Scientist: The target is a DUF465 domain-containing protein. Its site is a mostly helical surface with an adjoining loop, where hydrophobic patches lie among many charged side chains. The binder is an antibody Fv.

The target sequence is: MSHTPHELAADFPEYAEKIQALKLSDAHFAKLSEAYHEVNRQVHRAETDVEPTGDAEIEALRRERVRLKDELFAILSK

The starting design is: VH: QVQLVQSGAEVKKPGASVKVSCKASGYTYTSKKAVWVRQAPGQGLEWMGDLKLEDGSTFYSENFKGRVTMTRDTSTSTVYMELSSLRSEDTAVYYCARFIAYLLTPTHWGQGTLVTVSS VL: DIQMTQSPSSLSASVGDRVTITCQASQDINRFLSWYQQKPGKAPKLLIYYADNLRDGVPSRFSGSGSGQDYTLTISSLQPEDFATYYCLQLDDLPYTFGQGTKLEIK

In silico complex, binder last:
């Protein structure tokens, strides 16, 4: 099992059950959750030098990660 | 940084087939799908289908199902769209694009390939 | 299939004008909507994704808004390079579908 930092449930432990429920029942949330997972994986690869990435590209990935996390939180906190 | 370069223009007769290539170069962090879109002269954009780069699975528009085949060669970062039983209505510019999962949309587009079908 | 009705189909405007283009989906598309600009002979260029996110490098005079079935692209002060055709694209459910386009011409 691979442990990627910044997993959604780890960042929002009070919503862990809601996250799992919405991933199964809401196609909109599932799409955003997968997008978040993908950008998080790309940031992790860039920060650990698995893939060569320029500083400007890493910062763009970090911005998208924040943007997606904020969208997911807005859904979770309703 | 990502560049998509498509194969050159083609002239075909009705009933023939055409195969258009699209090669990606540069950083390709998060391409999950290749998407094919066409545009007939003076007309709007028409989605044809997509191809998942991970496993090669496809989803085709009903308008092209049975006539279109999309494939990939991961070793060369190239995807292909083949359209068979060509008709004059298939005259169009054919675009490839890469769908970036975390932006939730096609983001990088090839330059387009003109396919002209005439008798 | 999700139908995207884009309006107007064409419009004429002057440099400096505020321009609004709309897309209406036949069902809720959950903000999975992008806006593209296309100039003659060129590939489409992404402007806005997920309804209101401006792509890096796109001028800030472009903005998107909307939710549910109704979405809007706004150009706050039209520039000469903005004369083009604009398309919306829904990405909520397959098959993905484009609006019919809005041709923006110089007055």

Colleague: Nothing here is measured; all structures and outcomes are computed predictions. Numbering runs sequentially along each chain. Binder residues are marked heavy or light, and the rest are the target's. Each step is compared with the current lead, initially the starting design.

Scientist: Take heavy Y27->H/light R31->P/light Y49->P. The old residues respectively touch T53, form a salt bridge with E71 and hydrogen-bond to E64. Is predicted binding tighter or looser?

Colleague: Far looser, with no reliable pose. Proline cannot reproduce those polar contacts and may distort the backbone, though no edit is isolated.

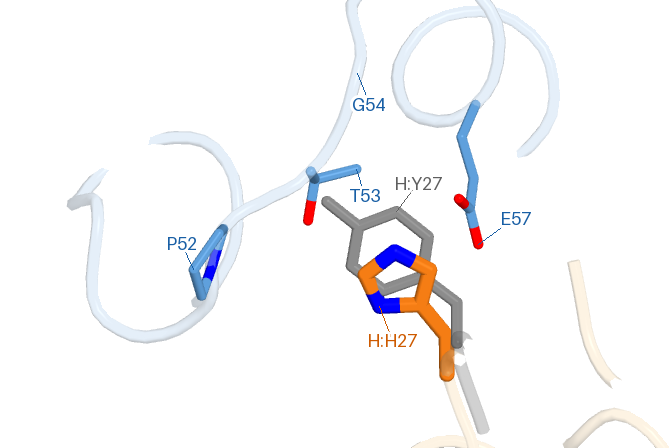
Heavy Y27->H is overlaid on the earlier pose near T53 and E57, with the old side chain gray, the new orange and target residues blue. In every panel, a dashed line is a polar contact in that particular model; some don't hold up in repeat predictions, and the text doesn't count them.

Scientist: Heavy Y102, in CDR-H3, lies against V39, L61 and E64. Light N30 touches H28, while light Y50, in CDR-L2, hydrogen-bonds to it. After heavy Y102->N/light N30->D/light Y50->F, is binding up, down or flat?

Colleague: Sharply down in the prediction, and the binder's placement is uncertain. Losing a ring at one position and a hydroxyl at another could both contribute.

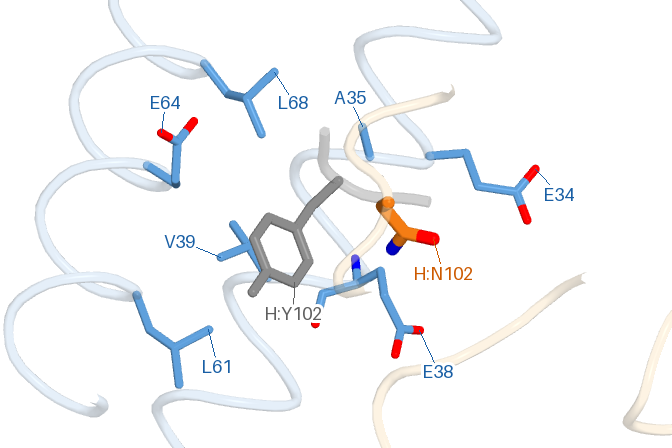
Heavy Y102->N is overlaid on the earlier pose near V39, L61 and E64.

Scientist: Light Y50 also rests against L32 and E71. Is light Y50->W alone better, worse or the same?

Colleague: It is predicted to be far worse, without a dependable structure. Tryptophan lacks the hydroxyl and may be too bulky here.

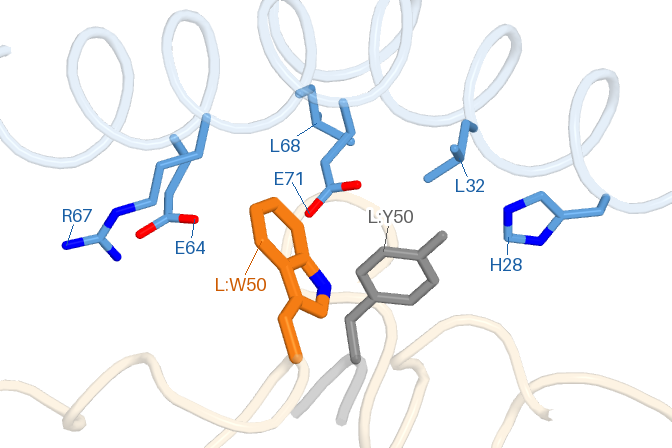
Light Y50->W appears with H28, L32 and E71.

Scientist: Rate heavy Y102->H, which changes the ring against V39, L61 and E64: helps, hurts or neutral?

Colleague: It hurts predicted binding, and no clear pose emerges. The smaller, more polar histidine probably covers the hydrophobic V39 and L61 less well.

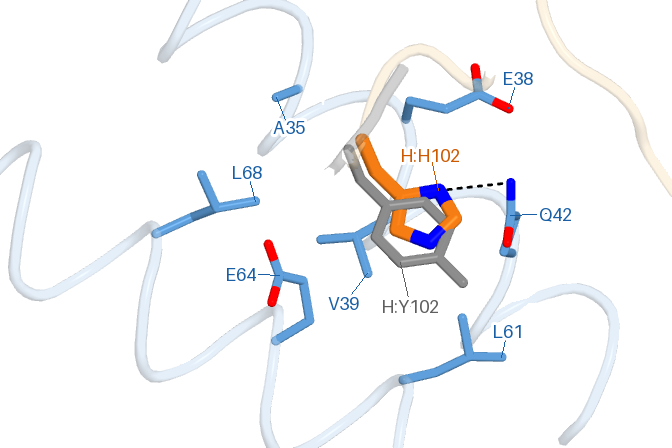
Heavy Y102->H appears with V39, L61 and E64.

Scientist: Heavy Y29 touches Q42 and E51 and hydrogen-bonds to T53, heavy L103 touches E64, and light Y50 bonds to H28. Does heavy Y29->D/heavy L103->Q/light Y50->H bind more tightly or more loosely?

Colleague: Much more loosely, as modelled, with the contacts unresolved. Aspartate near E51 might be repelled, but any of the edits could be responsible.

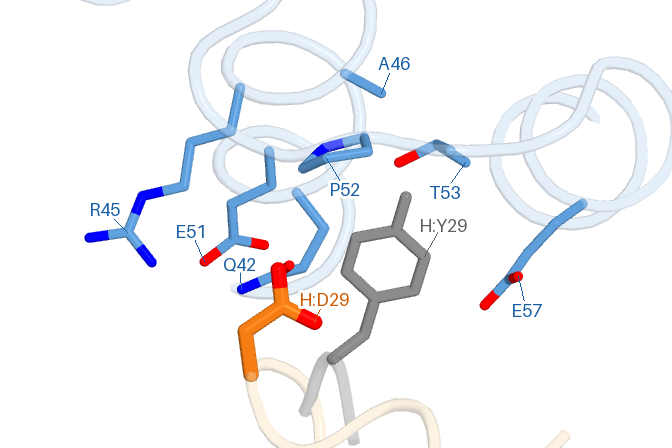
Heavy Y29->D is overlaid on the earlier pose near Q42, E51 and T53.

Scientist: Heavy T107, in CDR-H3, has no consistent target contact. Up, down or flat after heavy T107->V?

Colleague: Predicted binding goes up, and this becomes the current lead. Valine makes no lasting contact either, and heavy K32 loses its packing and salt bridge with E38. The contacts don't explain the gain.

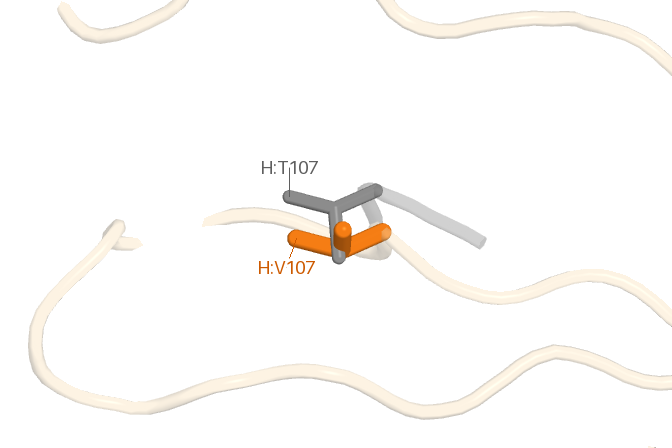
Heavy T107->V is shown with no target residue close enough to draw.

Scientist: Heavy L104 sits against A35, light L54 grazes R67, and light D92 holds K31 by a salt bridge and a backbone hydrogen bond. Is heavy L104->V/light L54->D/light D92->F better, worse or the same?

Colleague: Far worse by prediction, with no trustworthy pose. Valine may fall short of A35, and phenylalanine cannot pair with K31's charge, but the causes remain entangled.

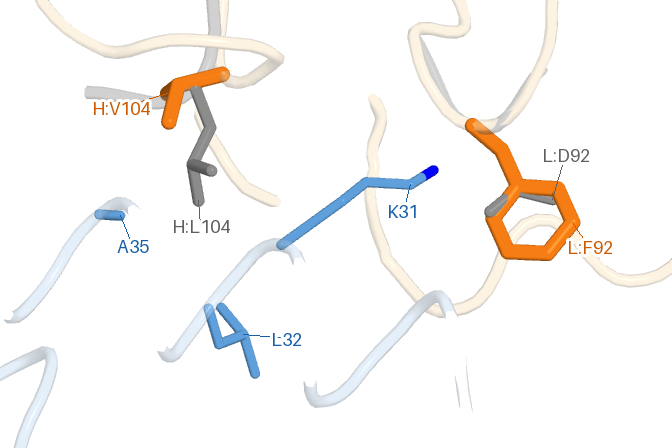
Light D92->F/heavy L104->V is overlaid on the earlier pose near K31, L32 and A35.

Scientist: Rate heavy A101->V/heavy Y102->F/light D92->N. The alanine touches E38, the tyrosine now covers A35, V39, L61 and E64, and the aspartate pairs with K31.

Colleague: It helps predicted binding, and all three edits carry forward. Heavy V101 reaches E34 as well as E38, heavy F102 keeps the ring's contacts, and light N92 retains only the backbone bond to K31. Heavy T30 loses its packing with Q42, and light Y49 a hydrogen bond to R67. Valine's extra surface may outweigh the losses, though this step doesn't isolate it.

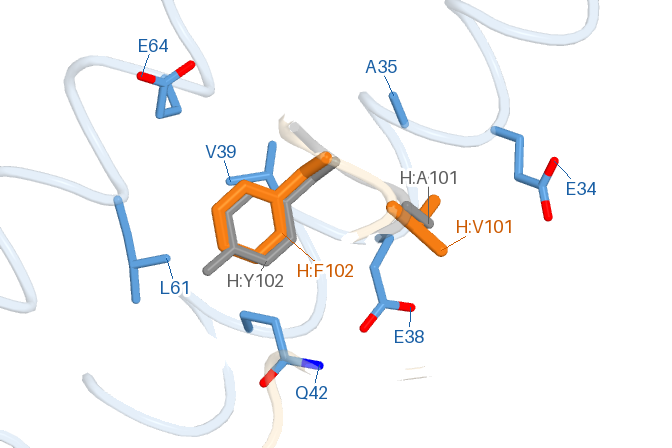
Heavy Y102->F/heavy A101->V appears with E34, E38, V39 and L61.

Scientist: Next is heavy Y27->R/heavy F102->Y/heavy P106->L. In the current lead, only the phenylalanine among these touches the target steadily, on that same patch. Tighter or looser?

Colleague: Tighter, as computed, making this the current lead. Heavy R27, in CDR-H1, touches and hydrogen-bonds to T53 and forms a salt bridge with E57. Heavy Y102 trades A35 for Q42, while heavy L106 has no stable contact. Light Y49 regains its bond to R67, and heavy K32 sits near the similarly charged R41. Arginine plausibly suits its acidic neighbour, but the credit belongs to the combination.

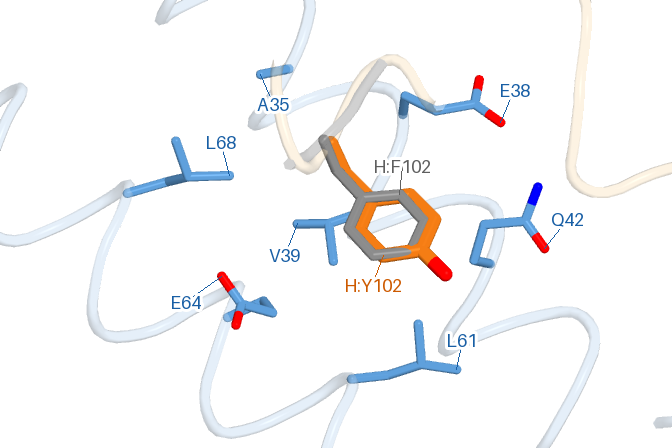
Heavy F102->Y appears with V39, Q42, L61 and E64.

Scientist: Heavy Y102 now meets V39, Q42, L61 and E64. Up, down or flat after heavy Y102->W?

Colleague: About flat in the prediction, so tyrosine stays. Tryptophan keeps those contacts and adds E38. Heavy Q1 gains a hydrogen bond to E57 and heavy V101 reaches A35, while heavy R27 loses its bond to T53. The patch seems to accept a larger ring without rewarding it.

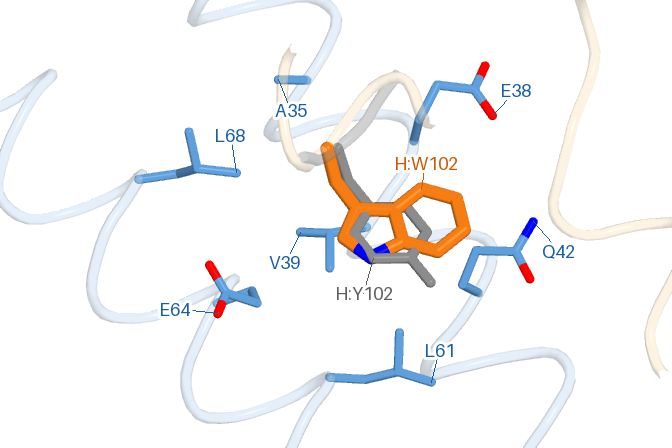
Heavy Y102->W appears with E38, V39, Q42 and L61.

Scientist: Heavy R27 engages T53 and E57, heavy V101 touches E34 and E38, and light D93 brushes K31. Is heavy R27->Y/heavy V101->K/light D93->E better, worse or the same?

Colleague: Predicted binding is worse. Tyrosine hydrogen-bonds to Q42 and E51 instead, and glutamate still only skims K31. Lysine lies against E34 and E38 without a salt bridge, so it may pay for shedding water with little return. Its share of the loss is unknown.

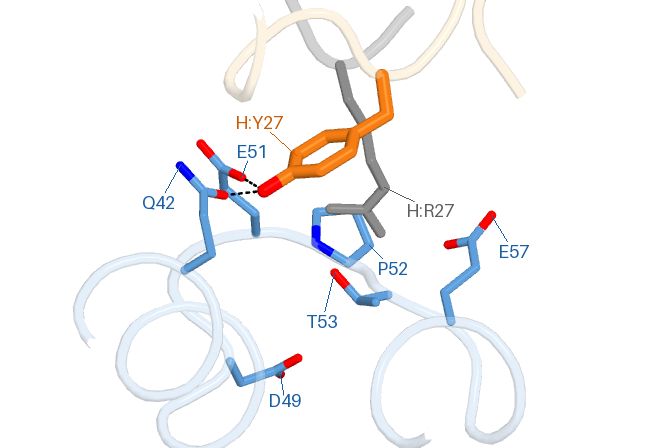
Heavy R27->Y appears with Q42, E51, T53 and E57.

Scientist: Light Y50 now hydrogen-bonds to H28 and E71 and leans on L32 and E71. Does light Y50->D help, hurt or change nothing?

Colleague: It hurts predicted binding greatly, leaving no credible pose. Aspartate probably uncovers L32 and brings a repelling charge toward E71.

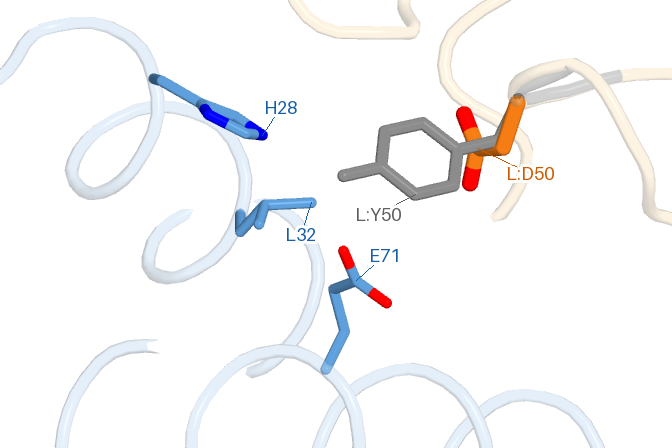
Light Y50->D is overlaid on the earlier pose near H28, L32 and E71.

Scientist: Heavy R27->Q replaces the arginine contacting T53 and E57. Tighter or looser?

Colleague: Neither; it is expected to bind about as well, and arginine stays. Glutamine only grazes E57, which suggests that the salt bridge and the T53 contacts are dispensable.

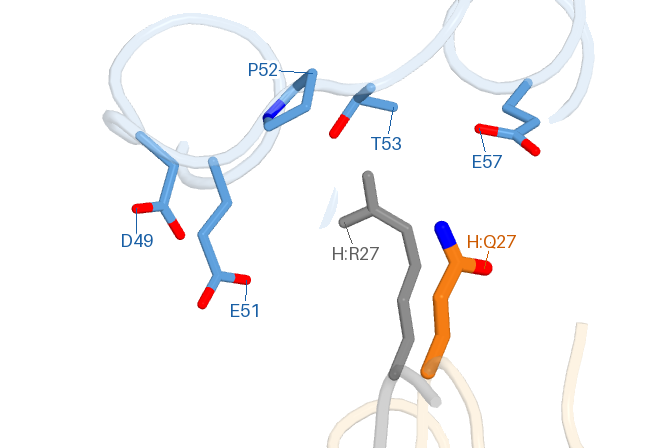
Heavy R27->Q appears with E51, T53 and E57.

Scientist: Heavy L103 rests against E64. Up, down or flat after heavy L103->I?

Colleague: Essentially flat, as modelled, so leucine remains. Isoleucine still touches E64, and heavy V101 gains A35. Either branching pattern appears to fit.

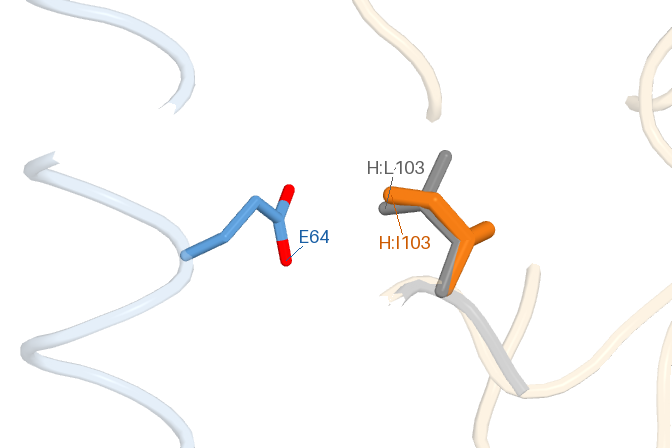
Heavy L103->I appears beside E64.

Scientist: Heavy R27->Y/heavy V101->A/heavy V107->T restores starting residues. The arginine contacts T53 and E57, heavy V101 contacts E34 and E38, and heavy V107 has no regular partner. Better, worse or the same?

Colleague: Far worse, the prediction says. Tyrosine settles against E51, alanine keeps only E38, and threonine makes no steady contact, while heavy K32 is no longer close to R41. Undoing heavy V107, earlier favorable on its own, probably contributes, and reduced packing at heavy 101 may too.

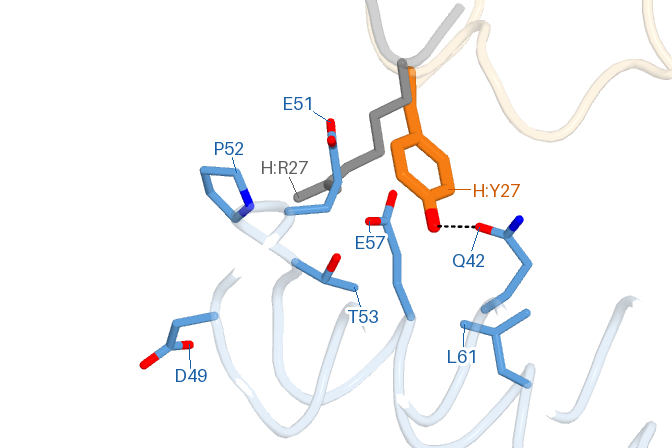
Heavy R27->Y appears with E51, T53 and E57.

Scientist: Rate heavy R27->S/heavy V101->E/light Y50->H. These replace the arginine at T53 and E57, the valine at E34 and E38, and the tyrosine at H28, L32 and E71.

Colleague: It hurts computed binding badly. Serine has no persistent contact, glutamate sits close to the acidic E34 and E38, and histidine keeps only the hydrogen bond to E71. Heavy Y29 also loses R45, and light N30 its backbone bond to H28. Charge repulsion and lost ring packing are both likely costs.

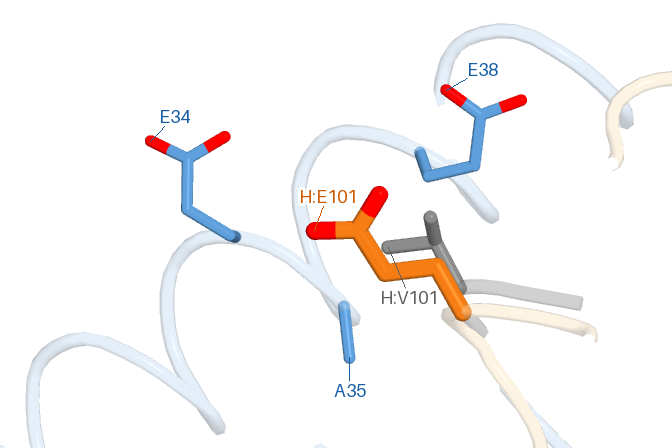
Heavy V101->E appears with E34, A35 and E38.

Scientist: Heavy T30 brushes Q42, heavy Y102 covers the patch around V39 and L61, and light N92 has a backbone bond to K31. Is heavy T30->P/heavy Y102->N/light N92->H tighter or looser?

Colleague: It is predicted to be far looser, with a pose too uncertain to read. Removing the ring at heavy 102 is a plausible cause, though the accompanying edits could also matter.

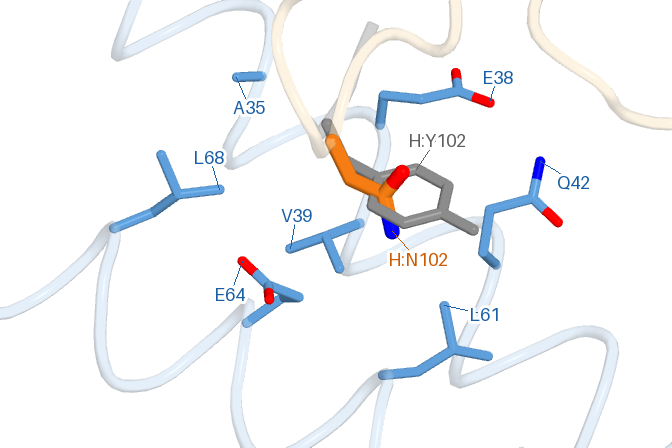
Heavy Y102->N is overlaid on the earlier pose near V39, Q42 and L61.

Scientist: Which design comes out best overall?

Colleague: The one carrying heavy Y27->R/heavy A101->V/heavy P106->L/heavy T107->V/light D92->N. Its predicted binding is far better than the starting design's, and its interface is modelled with confidence.

Its sequence is: VH: QVQLVQSGAEVKKPGASVKVSCKASGRTYTSKKAVWVRQAPGQGLEWMGDLKLEDGSTFYSENFKGRVTMTRDTSTSTVYMELSSLRSEDTAVYYCARFIVYLLTLVHWGQGTLVTVSS VL: DIQMTQSPSSLSASVGDRVTITCQASQDINRFLSWYQQKPGKAPKLLIYYADNLRDGVPSRFSGSGSGQDYTLTISSLQPEDFATYYCLQLNDLPYTFGQGTKLEIK

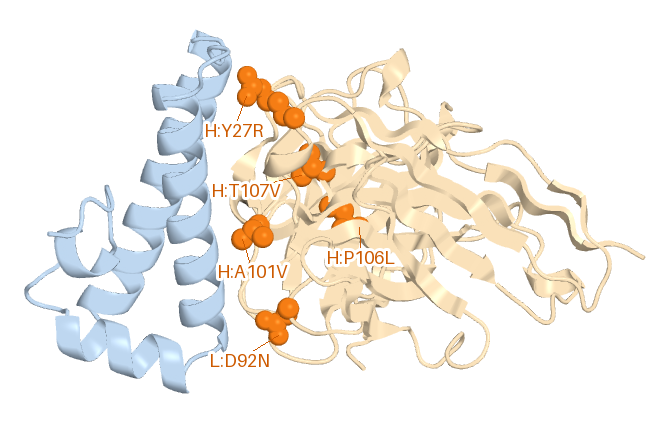
The final complex shows the target in pale blue and the binder in pale orange, with side chains that differ from the start as orange spheres.

Scientist: So what does this target want from a binder?

Colleague: The predictions favor two aromatic anchors. Light 50 wants tyrosine, which covers L32 and hydrogen-bonds to H28 and E71. Heavy 102 wants a large, mostly hydrophobic ring over V39 and L61: tyrosine and tryptophan do about equally well, and phenylalanine works in combination.

Around them, the favored design has valine at heavy 101 against E34 and E38, leucine at heavy 104 against A35, and leucine at heavy 103 against E64, where isoleucine also serves. Heavy Y29 and light F32 add packing, while light N30, light Y49, light D56 and light N92 add polar contacts, although none of these six is tested alone. Heavy 27 takes arginine or glutamine, and valine is favored at heavy 107 despite lacking steady contact.

The predictions argue against replacing light Y50 or putting a smaller, polar residue at heavy 102. Less certainly, since the evidence comes from combined edits, they disfavor either charge at heavy 101 and new prolines at the interface.